The surface that this minibinder covered on its target, a DUF1905 domain-containing protein, was a stretch of β-strands and neighbouring loops, with exposed aromatic side chains bordered by charged ones. The binder, a helical protein of 75 residues, lay across it mainly through its first two helices.

Target sequence: MFVFDAELWVWDARRMDTWTFVTLPEDVSDQIRDIATPGAGFGAVKVRVGVGASNWSTSVFPDKQSGCYVLPIKAAVRKKNAIEAGDVVEVTVEVV

Starting binder sequence: NKSREERRREAARLYRKYLAEYERELREDGEESPEEVRRYRRWLARLAREYVEPGAGDEELSEEELDAYIARILQ

Structure prediction before any mutation:
Amino acid sequence: MFVFDAELWVWDARRMDTWTFVTLPEDVSDQIRDIATPGAGFGAVKVRVGVGASNWSTSVFPDKQSGCYVLPIKAAVRKKNAIEAGDVVEVTVEVV
Amino acid sequence: NKSREERRREAARLYRKYLAEYERELREDGEESPEEVRRYRRWLARLAREYVEPGAGDEELSEEELDAYIARILQ
Repeated sequence: MFVFDAELWVWDARRMDTWTFVTLPEDVSDQIRDIATPGAGFGAVKVRVGVGASNWSTSVFPDKQSGCYVLPIKAAVRKKNAIEAGDVVEVTVEVV
Repeated sequence: NKSREERRREAARLYRKYLAEYERELREDGEESPEEVRRYRRWLARLAREYVEPGAGDEELSEEELDAYIARILQ
């Protein structure tokens, strides 16, 4: 189980649309990569995530640009915890 | 070694799998966000393209081009 602080990002794959996520720190990402099953589709790793009052299961995906995993922070989580892009939040991640 | 056609089929399967999982997550929350689903689809399309064409990465594709790309591989 990993615990870290991460900033919520707005990802603009183009100039108009936004997507909110966190980037897992490099050291956390390296350790998850060591655990990950080789050949898993898209390089995804199944995880249980905790942010504030929210806990859910999802997948983290490798980001070529940063070399780290990224984790989308869905609207329901952001609303429940009153967080938005630019905030730094404590995240817990457990590989399942 | 997988052929390009085999990688396309696998990418399509993975795309559908992860998209269905995300949509289920959103339904369980009781919140629907068409924008978040659309963004997630486009993000998955980018991953699918990298899977089929390693090194194609984060080049230049517009949102419309990603939508068209994924539509082609899902056929």

All structures and outcomes here came from computed predictions, and no affinity was measured. Each mutant was made from, and compared with, the best binder up to that point, called the working design.

The first mutant changed binder arginine 39 to phenylalanine and came out ahead in the prediction. On helix 2, Arg39 had rested against target Asp17, Thr18 and Trp19, forming a salt bridge with Asp17 and a hydrogen bond to the Thr18 backbone. Phe39 kept those neighbours without either polar bond, and binder Glu36 also lost its salt bridge to target Arg78. An aromatic ring beside the target's tryptophan may have been worth more than these bonds, which must compete with water. This mutant became the working design.

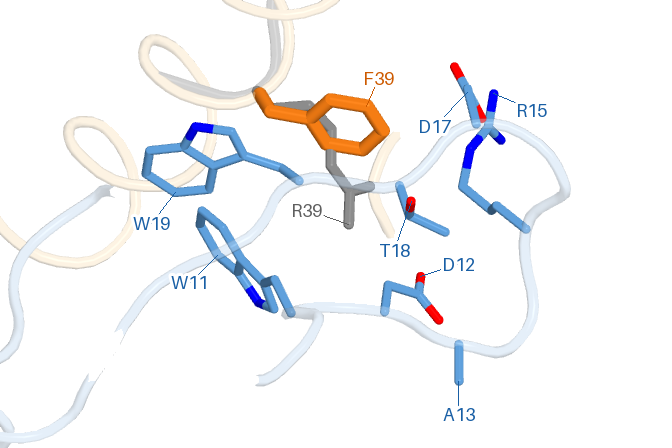
Arginine 39 to phenylalanine, with the old side chain in gray, the new one in orange and target residues, including Asp17, Thr18 and Trp19, in blue. Here and below, any dashes link polar atoms that lie close in one sampled model; only those that persist from model to model count as bonds in the text.

Changing tyrosine 40 to lysine, alanine 48 to tryptophan and glutamate 63 to aspartate made binding far less likely, by the model. Binder Tyr40 had lain against target Trp19 and Pro72, and binder Ala48 against target Phe42, while binder Glu63 only grazed the target. The mutant could not be placed reliably, so its contacts were unknown. A charge at one hydrophobic site and added bulk at another were both plausible causes.

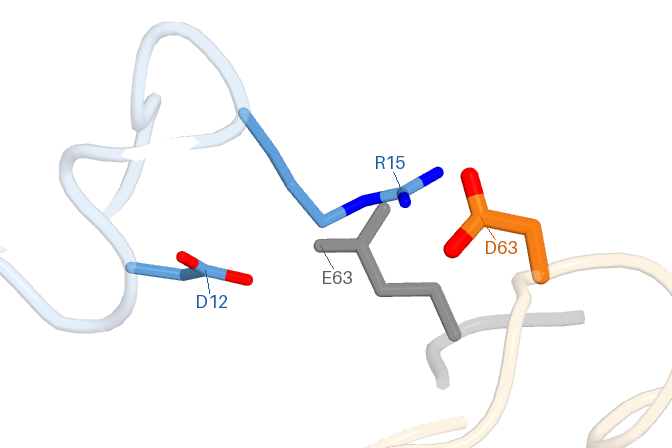
Glutamate 63 to aspartate, near target Asp12 and Arg15.

With leucine 14 to phenylalanine, glutamate 35 to leucine and arginine 42 to glutamine, predicted binding was about the same. On helix 1, Phe14 kept the leucine's contacts with target Gly41 and Phe42 and also reached Ala40. Binder positions 35 and 42 had little or no contact either way. Gains elsewhere, including the return of the salt bridge from binder Glu36 to target Arg78, brought no net benefit, and the changes were not kept.

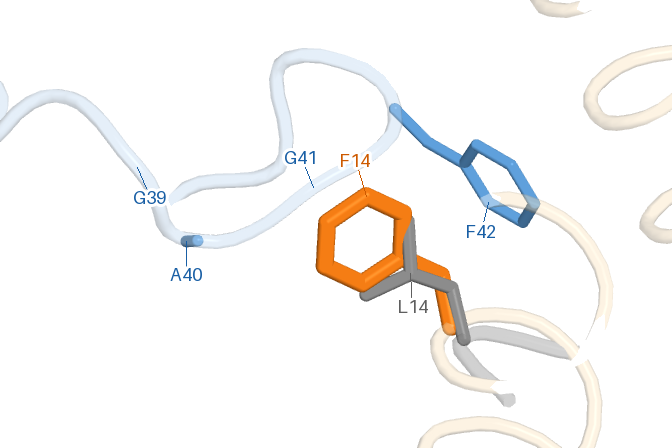
Leucine 14 to phenylalanine, beside target Ala40, Gly41 and Phe42.

A mutant combining leucine 14 to phenylalanine, tyrosine 18 to arginine and arginine 38 to glycine came out far behind in the prediction. The model found no dependable arrangement for the complex. Binder Tyr18 had hydrogen-bonded to the backbone of target Gly41 and touched Phe42, Ala44, Ser59 and Phe61, a largely nonpolar setting that may suit arginine poorly. Binder Arg38 had no lasting contact, but glycine can destabilize a helix. Since Phe14 had just been tolerated, the other two changes were the likelier causes.

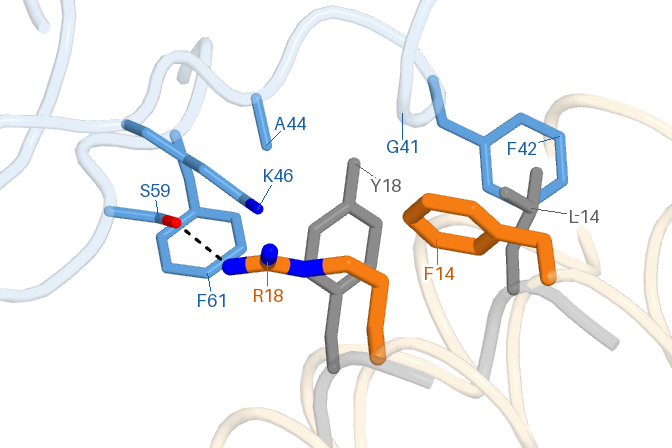
Tyrosine 18 to arginine and leucine 14 to phenylalanine, with target Gly41, Phe42, Ala44 and Phe61.

The mutant with tryptophan 43 to tyrosine, glutamate 53 to aspartate and glutamate 63 to proline was predicted to bind more tightly. In the middle of helix 2, Trp43 had sat among target Trp11, Trp19, Phe61, Val70 and Pro72. Tyr43 stayed in that cluster, trading Pro72 for Phe21, while binder Leu44 lost touch with target Phe42. Neither Asp53 nor Pro63 of the binder engaged the target consistently. The smaller ring may have fitted better, although its effect was not isolated. All three changes entered the working design.

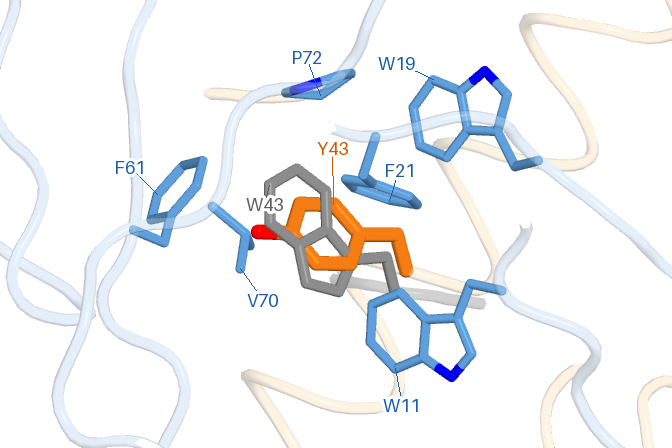
Tryptophan 43 to tyrosine, among target Trp11, Trp19, Phe21, Phe61, Val70 and Pro72.

Predicted binding was far weaker after changing glutamate 25 to arginine, glutamate 36 to arginine and glutamate 50 to serine. Binder Glu25 had made a hydrogen bond to target Thr58 and a salt bridge to Lys74. Binder Glu36 had bonded to the backbone of target Ala75, and binder Glu50 had paired with target Lys64. No trustworthy placement emerged for the mutant. Removing these acids and adding positive charge near the target's lysines probably turned attraction into repulsion.

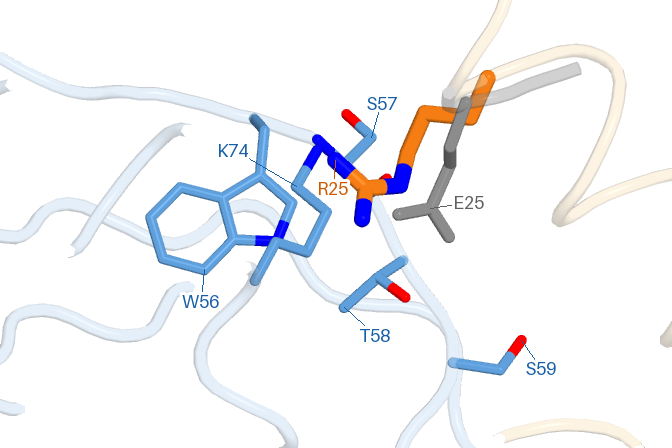
Glutamate 25 to arginine, overlaid on the earlier design's pose, near target Thr58 and Lys74.

A single change, alanine 11 to tyrosine, was predicted to bind much worse. On helix 1, Ala11 had only brushed target Phe42, whereas Tyr11 lay against it. That added contact did not explain the loss. Perhaps the large ring disturbed the way the binder's helices fitted together around the target's phenylalanine.

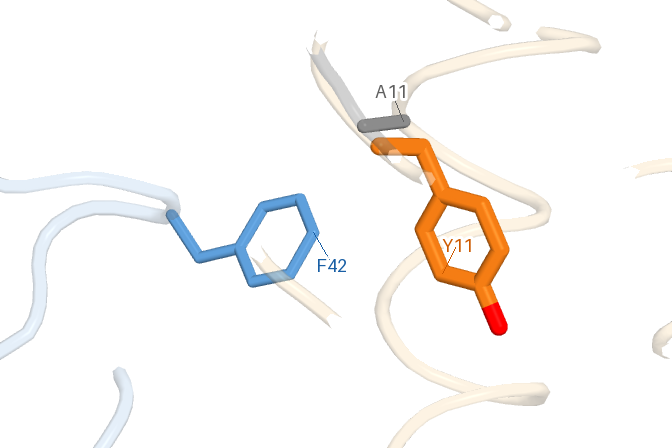
Alanine 11 to tyrosine, next to target Phe42.

Changing glutamate 36 to threonine, phenylalanine 39 to arginine and proline 63 to serine weakened predicted binding. Binder Thr36 lost the glutamate's hold on target Ala75, and the salt bridge from binder Glu25 to target Lys74 disappeared. Binder Arg39 regained its hydrogen bond to target Thr18, though not its salt bridge, and binder Ser63 bonded to the backbone of target Arg15 and Met16. The new hydrogen bonds apparently did not make up for what was removed.

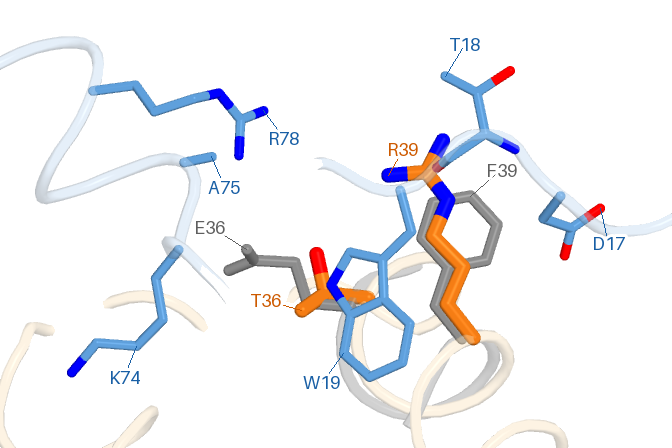
Phenylalanine 39 to arginine and glutamate 36 to threonine, with target Asp17, Thr18, Trp19, Lys74 and Ala75.

Tyrosine 40 to tryptophan, alanine 48 to isoleucine and glycine 55 to isoleucine together put the design far behind in the prediction. Binder position 40 moved from target Trp19 to Phe61 and Pro72, while binder Ile48 stayed against target Phe42. Despite some gains nearby, binder Tyr43 lost target Trp19 and Val70, suggesting that extra bulk had rearranged the aromatic cluster. Binder Ile55 had no stable contact, but replacing a glycine could have strained its loop.

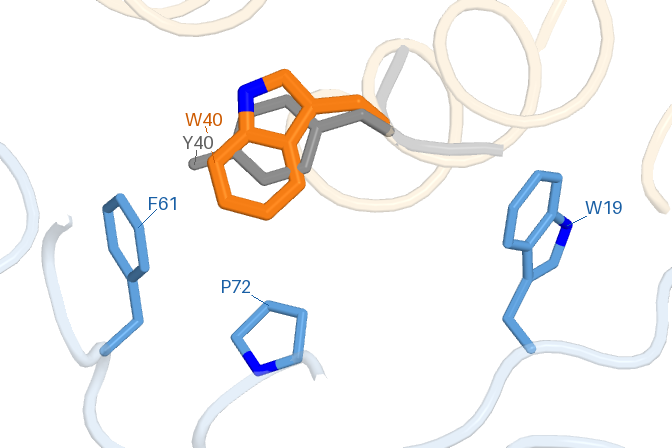
Tyrosine 40 to tryptophan, with target Trp19, Phe61 and Pro72.

A mutant carrying tyrosine 40 to histidine, leucine 47 to arginine and serine 62 to aspartate was much less likely to bind, by the model. Binder His40 no longer reached target Trp19, and binder Arg47 kept target Phe42 but lost Phe61. Binder Asp62 gained a salt bridge to target Arg14, but the bridge from binder Glu25 to target Lys74 was lost. A new charge pair at the edge seemed a poor exchange for hydrophobic contact in the centre.

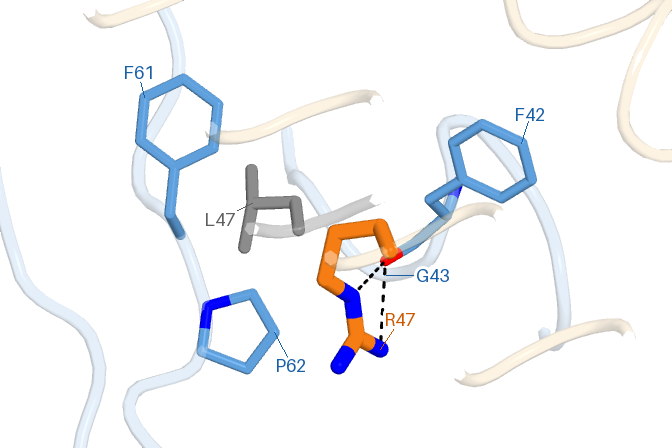
Leucine 47 to arginine, near target Phe42, Phe61 and Pro62.

With arginine 46 to phenylalanine, glutamate 60 to aspartate and serine 62 to aspartate, the design was predicted to bind more weakly. Binder Arg46 had leaned on target Trp11, a contact the phenylalanine did not maintain, and binder Leu44 lost target Phe61. The two loop changes at most skimmed target Arg14. A long, flexible arginine can lie along a tryptophan ring where a rigid side chain may not reach, which could account for part of the loss.

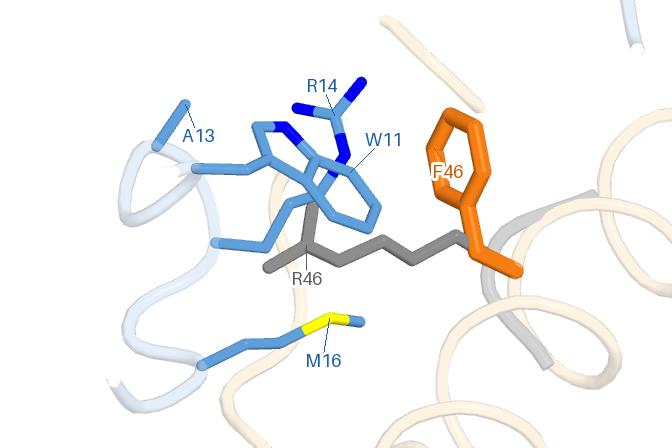
Arginine 46 to phenylalanine, with target Trp11, Arg14 and Met16.

Changing asparagine 1 to glutamine left predicted binding essentially unchanged. Neither of these similar amides, at the very start of the binder, made a lasting contact with the target. The working design stayed as it was.

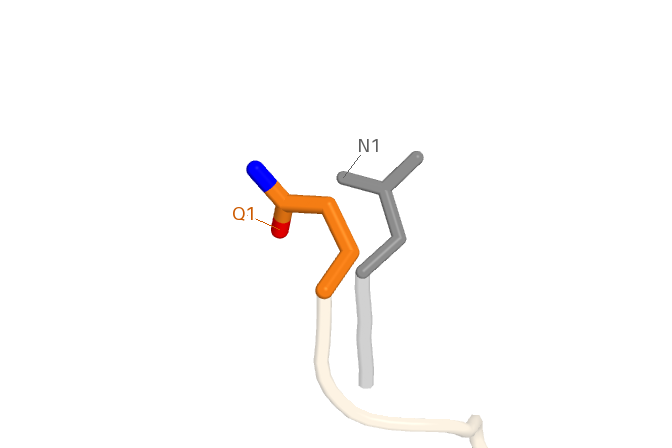
Asparagine 1 to glutamine, with no target residue near enough to be drawn.

The combination of glutamate 36 to arginine, phenylalanine 39 to arginine and alanine 48 to leucine was predicted to bind far worse. The original binder residues had contacted target Ala75, the stretch from Asp17 to Trp19, and Phe42, respectively. The model could not settle on a bound position for the mutant. Added positive charge near target Lys74 and Arg78, loss of the ring and crowding at target Phe42 could each have contributed.

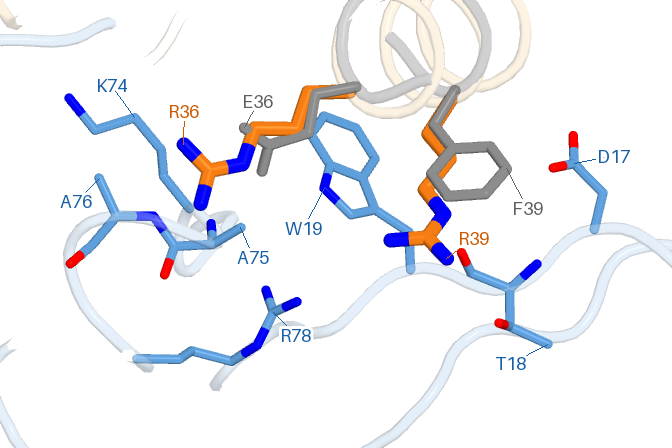
Phenylalanine 39 to arginine and glutamate 36 to arginine, overlaid on the earlier design's pose, with target Asp17, Trp19, Lys74, Ala75 and Arg78.

Predicted binding was stronger with asparagine 1 to glutamine, tyrosine 15 to phenylalanine and glutamate 23 to lysine. The contacts offered no clear reason. Binder positions 1 and 23 stayed clear of the target, position 15 only grazed target Phe42 with either ring, and binder Tyr40 lost its contact with target Trp19. Since Gln1 alone had been neutral, one or both helix 1 changes may have helped, perhaps through the binder's own fold. All three were carried into the working design.

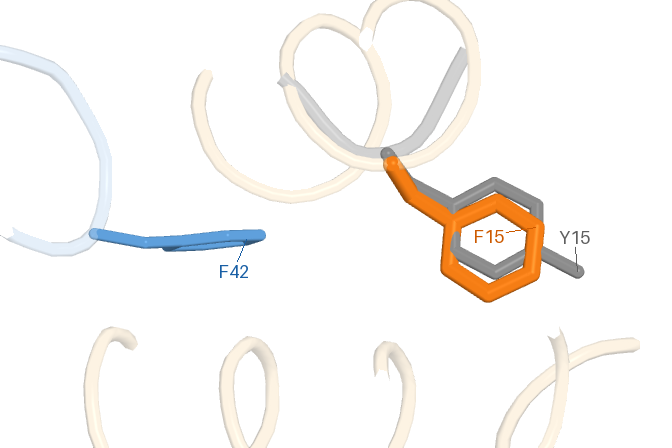
Tyrosine 15 to phenylalanine, near target Phe42.

The mutant with alanine 11 to leucine, phenylalanine 39 to isoleucine and leucine 61 to aspartate fell far behind in the prediction. Binder Ile39 kept target Trp19 but lost Asp17 and Thr18, so hydrophobicity alone did not reproduce the ring's coverage. Binder Leu11 touched target Phe42, as the alanine by now did, and binder position 61 remained marginal. Reduced coverage at 39 and extra bulk at 11 were both reasonable suspects.

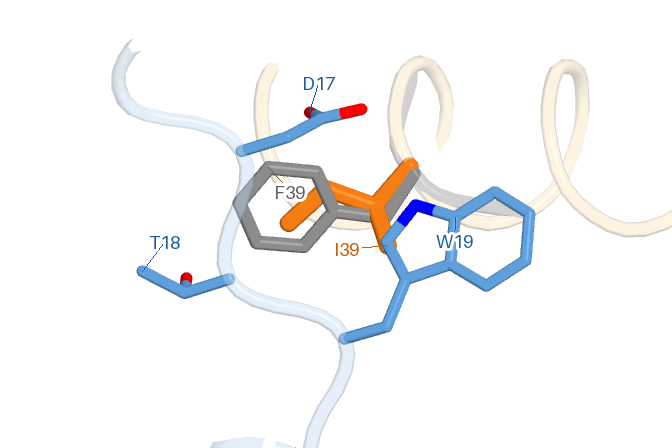
Phenylalanine 39 to isoleucine, beside target Asp17, Thr18 and Trp19.

On its own, leucine 47 to glutamate made the design less likely to bind, by the model. Binder Glu47 lay against the same target rings as the leucine, Phe42 and Phe61, where the cost of stripping water from a carboxylate probably went unrepaid. Contacts also shifted elsewhere: binder Arg46 gained a salt bridge to target Asp63, while binder Arg42 lost one to target Asp17.

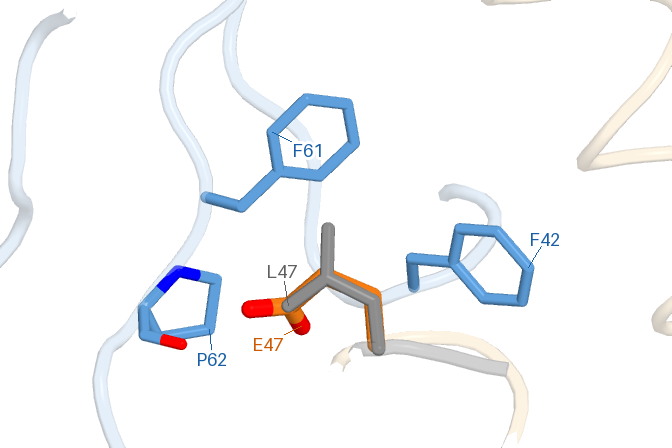
Leucine 47 to glutamate, with target Phe42, Phe61 and Pro62.

Leucine 14 to phenylalanine, tyrosine 18 to leucine and serine 62 to glutamate gave a mutant that came out about level in the prediction. Binder Leu18 lost the hydrogen bond to target Gly41 and the contact with Ala44 but still covered Phe42 and Phe61. Binder Phe14 kept the leucine's neighbours, and position 62 stayed peripheral. Nonpolar contact at 18 may have mattered more than the hydrogen bond, though a new salt bridge from binder Glu21 to target Lys46 could have compensated. The changes were not adopted.

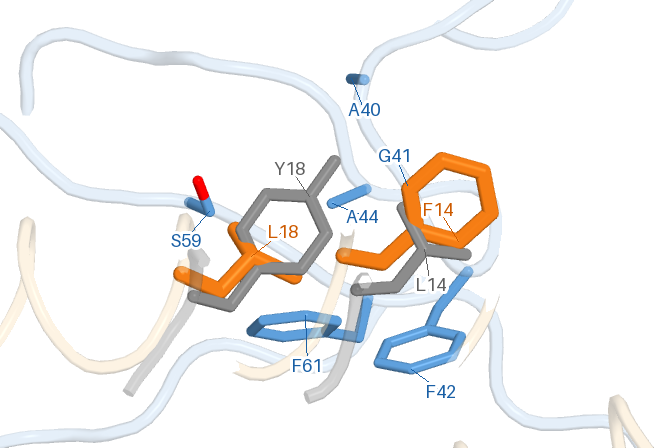
Tyrosine 18 to leucine and leucine 14 to phenylalanine, with target Gly41, Phe42, Ala44 and Phe61.

After changing leucine 14 to serine, aspartate 58 to glutamine and serine 62 to tyrosine, the design was predicted to bind about as well as before. Binder Ser14 kept target Phe42 but lost Gly41, which binder Tyr51 now touched. Binder Tyr62 reached target Arg15, and binder position 58 stayed out of contact. Position 14 thus appeared to accept small and large side chains alike. The working design was retained.

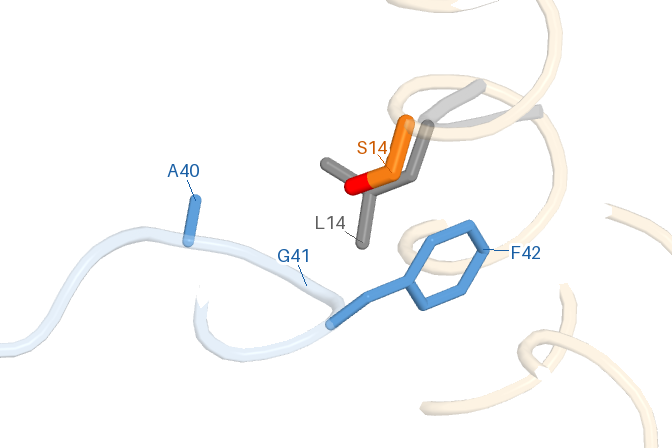
Leucine 14 to serine, beside target Ala40, Gly41 and Phe42.

A mutant with alanine 11 to methionine, aspartate 29 to asparagine and glutamate 50 to aspartate was predicted to bind much more weakly. Binder Asp29 had formed a salt bridge with target Lys74 and touched Ala76. The neutral asparagine lost both, although binder Glu31 took them over. Binder Asp50 stayed against target Lys64. Binder Met11 contacted target Phe42 while binder Tyr51 lost it, consistent with crowding at position 11, though the effects could not be separated.

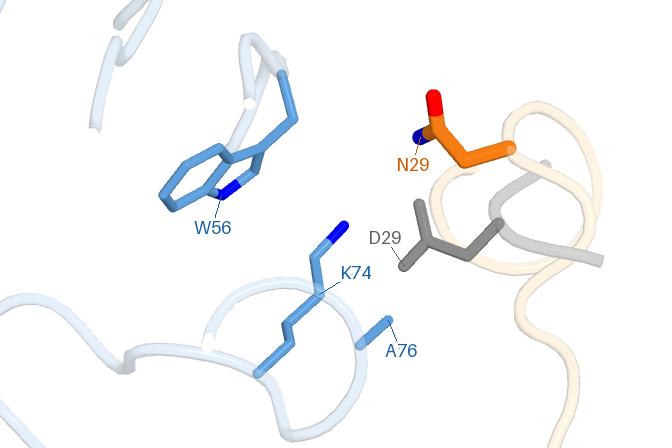
Aspartate 29 to asparagine, near target Trp56, Lys74 and Ala76.

The best design overall carried asparagine 1 to glutamine, tyrosine 15 to phenylalanine, glutamate 23 to lysine, arginine 39 to phenylalanine, tryptophan 43 to tyrosine, glutamate 53 to aspartate and glutamate 63 to proline. It was predicted to bind far better than the starting design, and its interface was modelled with confidence.

Final binder sequence: QKSREERRREAARLFRKYLAEYKRELREDGEESPEEVRFYRRYLARLAREYVDPGAGDEELSPEELDAYIARILQ

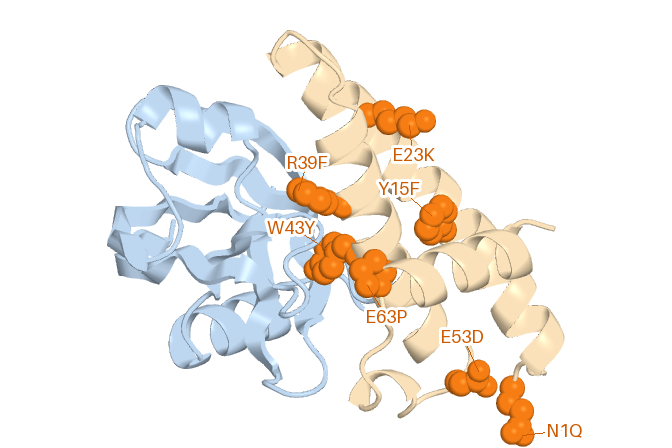
The whole final complex, with the target in pale blue, the binder in pale orange and the side chains that differ from the start as orange spheres.

The predictions favored a binder that covered the target's aromatic residues with well-fitting, largely nonpolar side chains. Binder Phe39 against target Trp19 was the only gain traced to a single change. Binder Tyr43, among target Trp19, Phe21, Phe61 and Val70, arrived as part of a favorable group. Against target Phe42 and Phe61, binder position 47 did better with leucine than with a charged residue, and position 18 accepted tyrosine or leucine. Around this centre, the model favored keeping binder Glu25 and Asp29 by target Lys74, binder Glu36 by target Ala75 and binder Arg46 on target Trp11, although these were only altered alongside other changes.

The predictions argued against charge at binder position 47, arginines facing the target's Lys74 region, and bulk where small residues flanked target Phe42. Every mutant that enlarged binder Ala11 or Ala48, or replaced binder Tyr40, fell far behind, though of these only position 11 was tested alone. Added salt bridges and hydrogen bonds were no guarantee of stronger predicted binding, and the model appeared to care more about the size and chemistry of the side chains meeting the aromatic surface.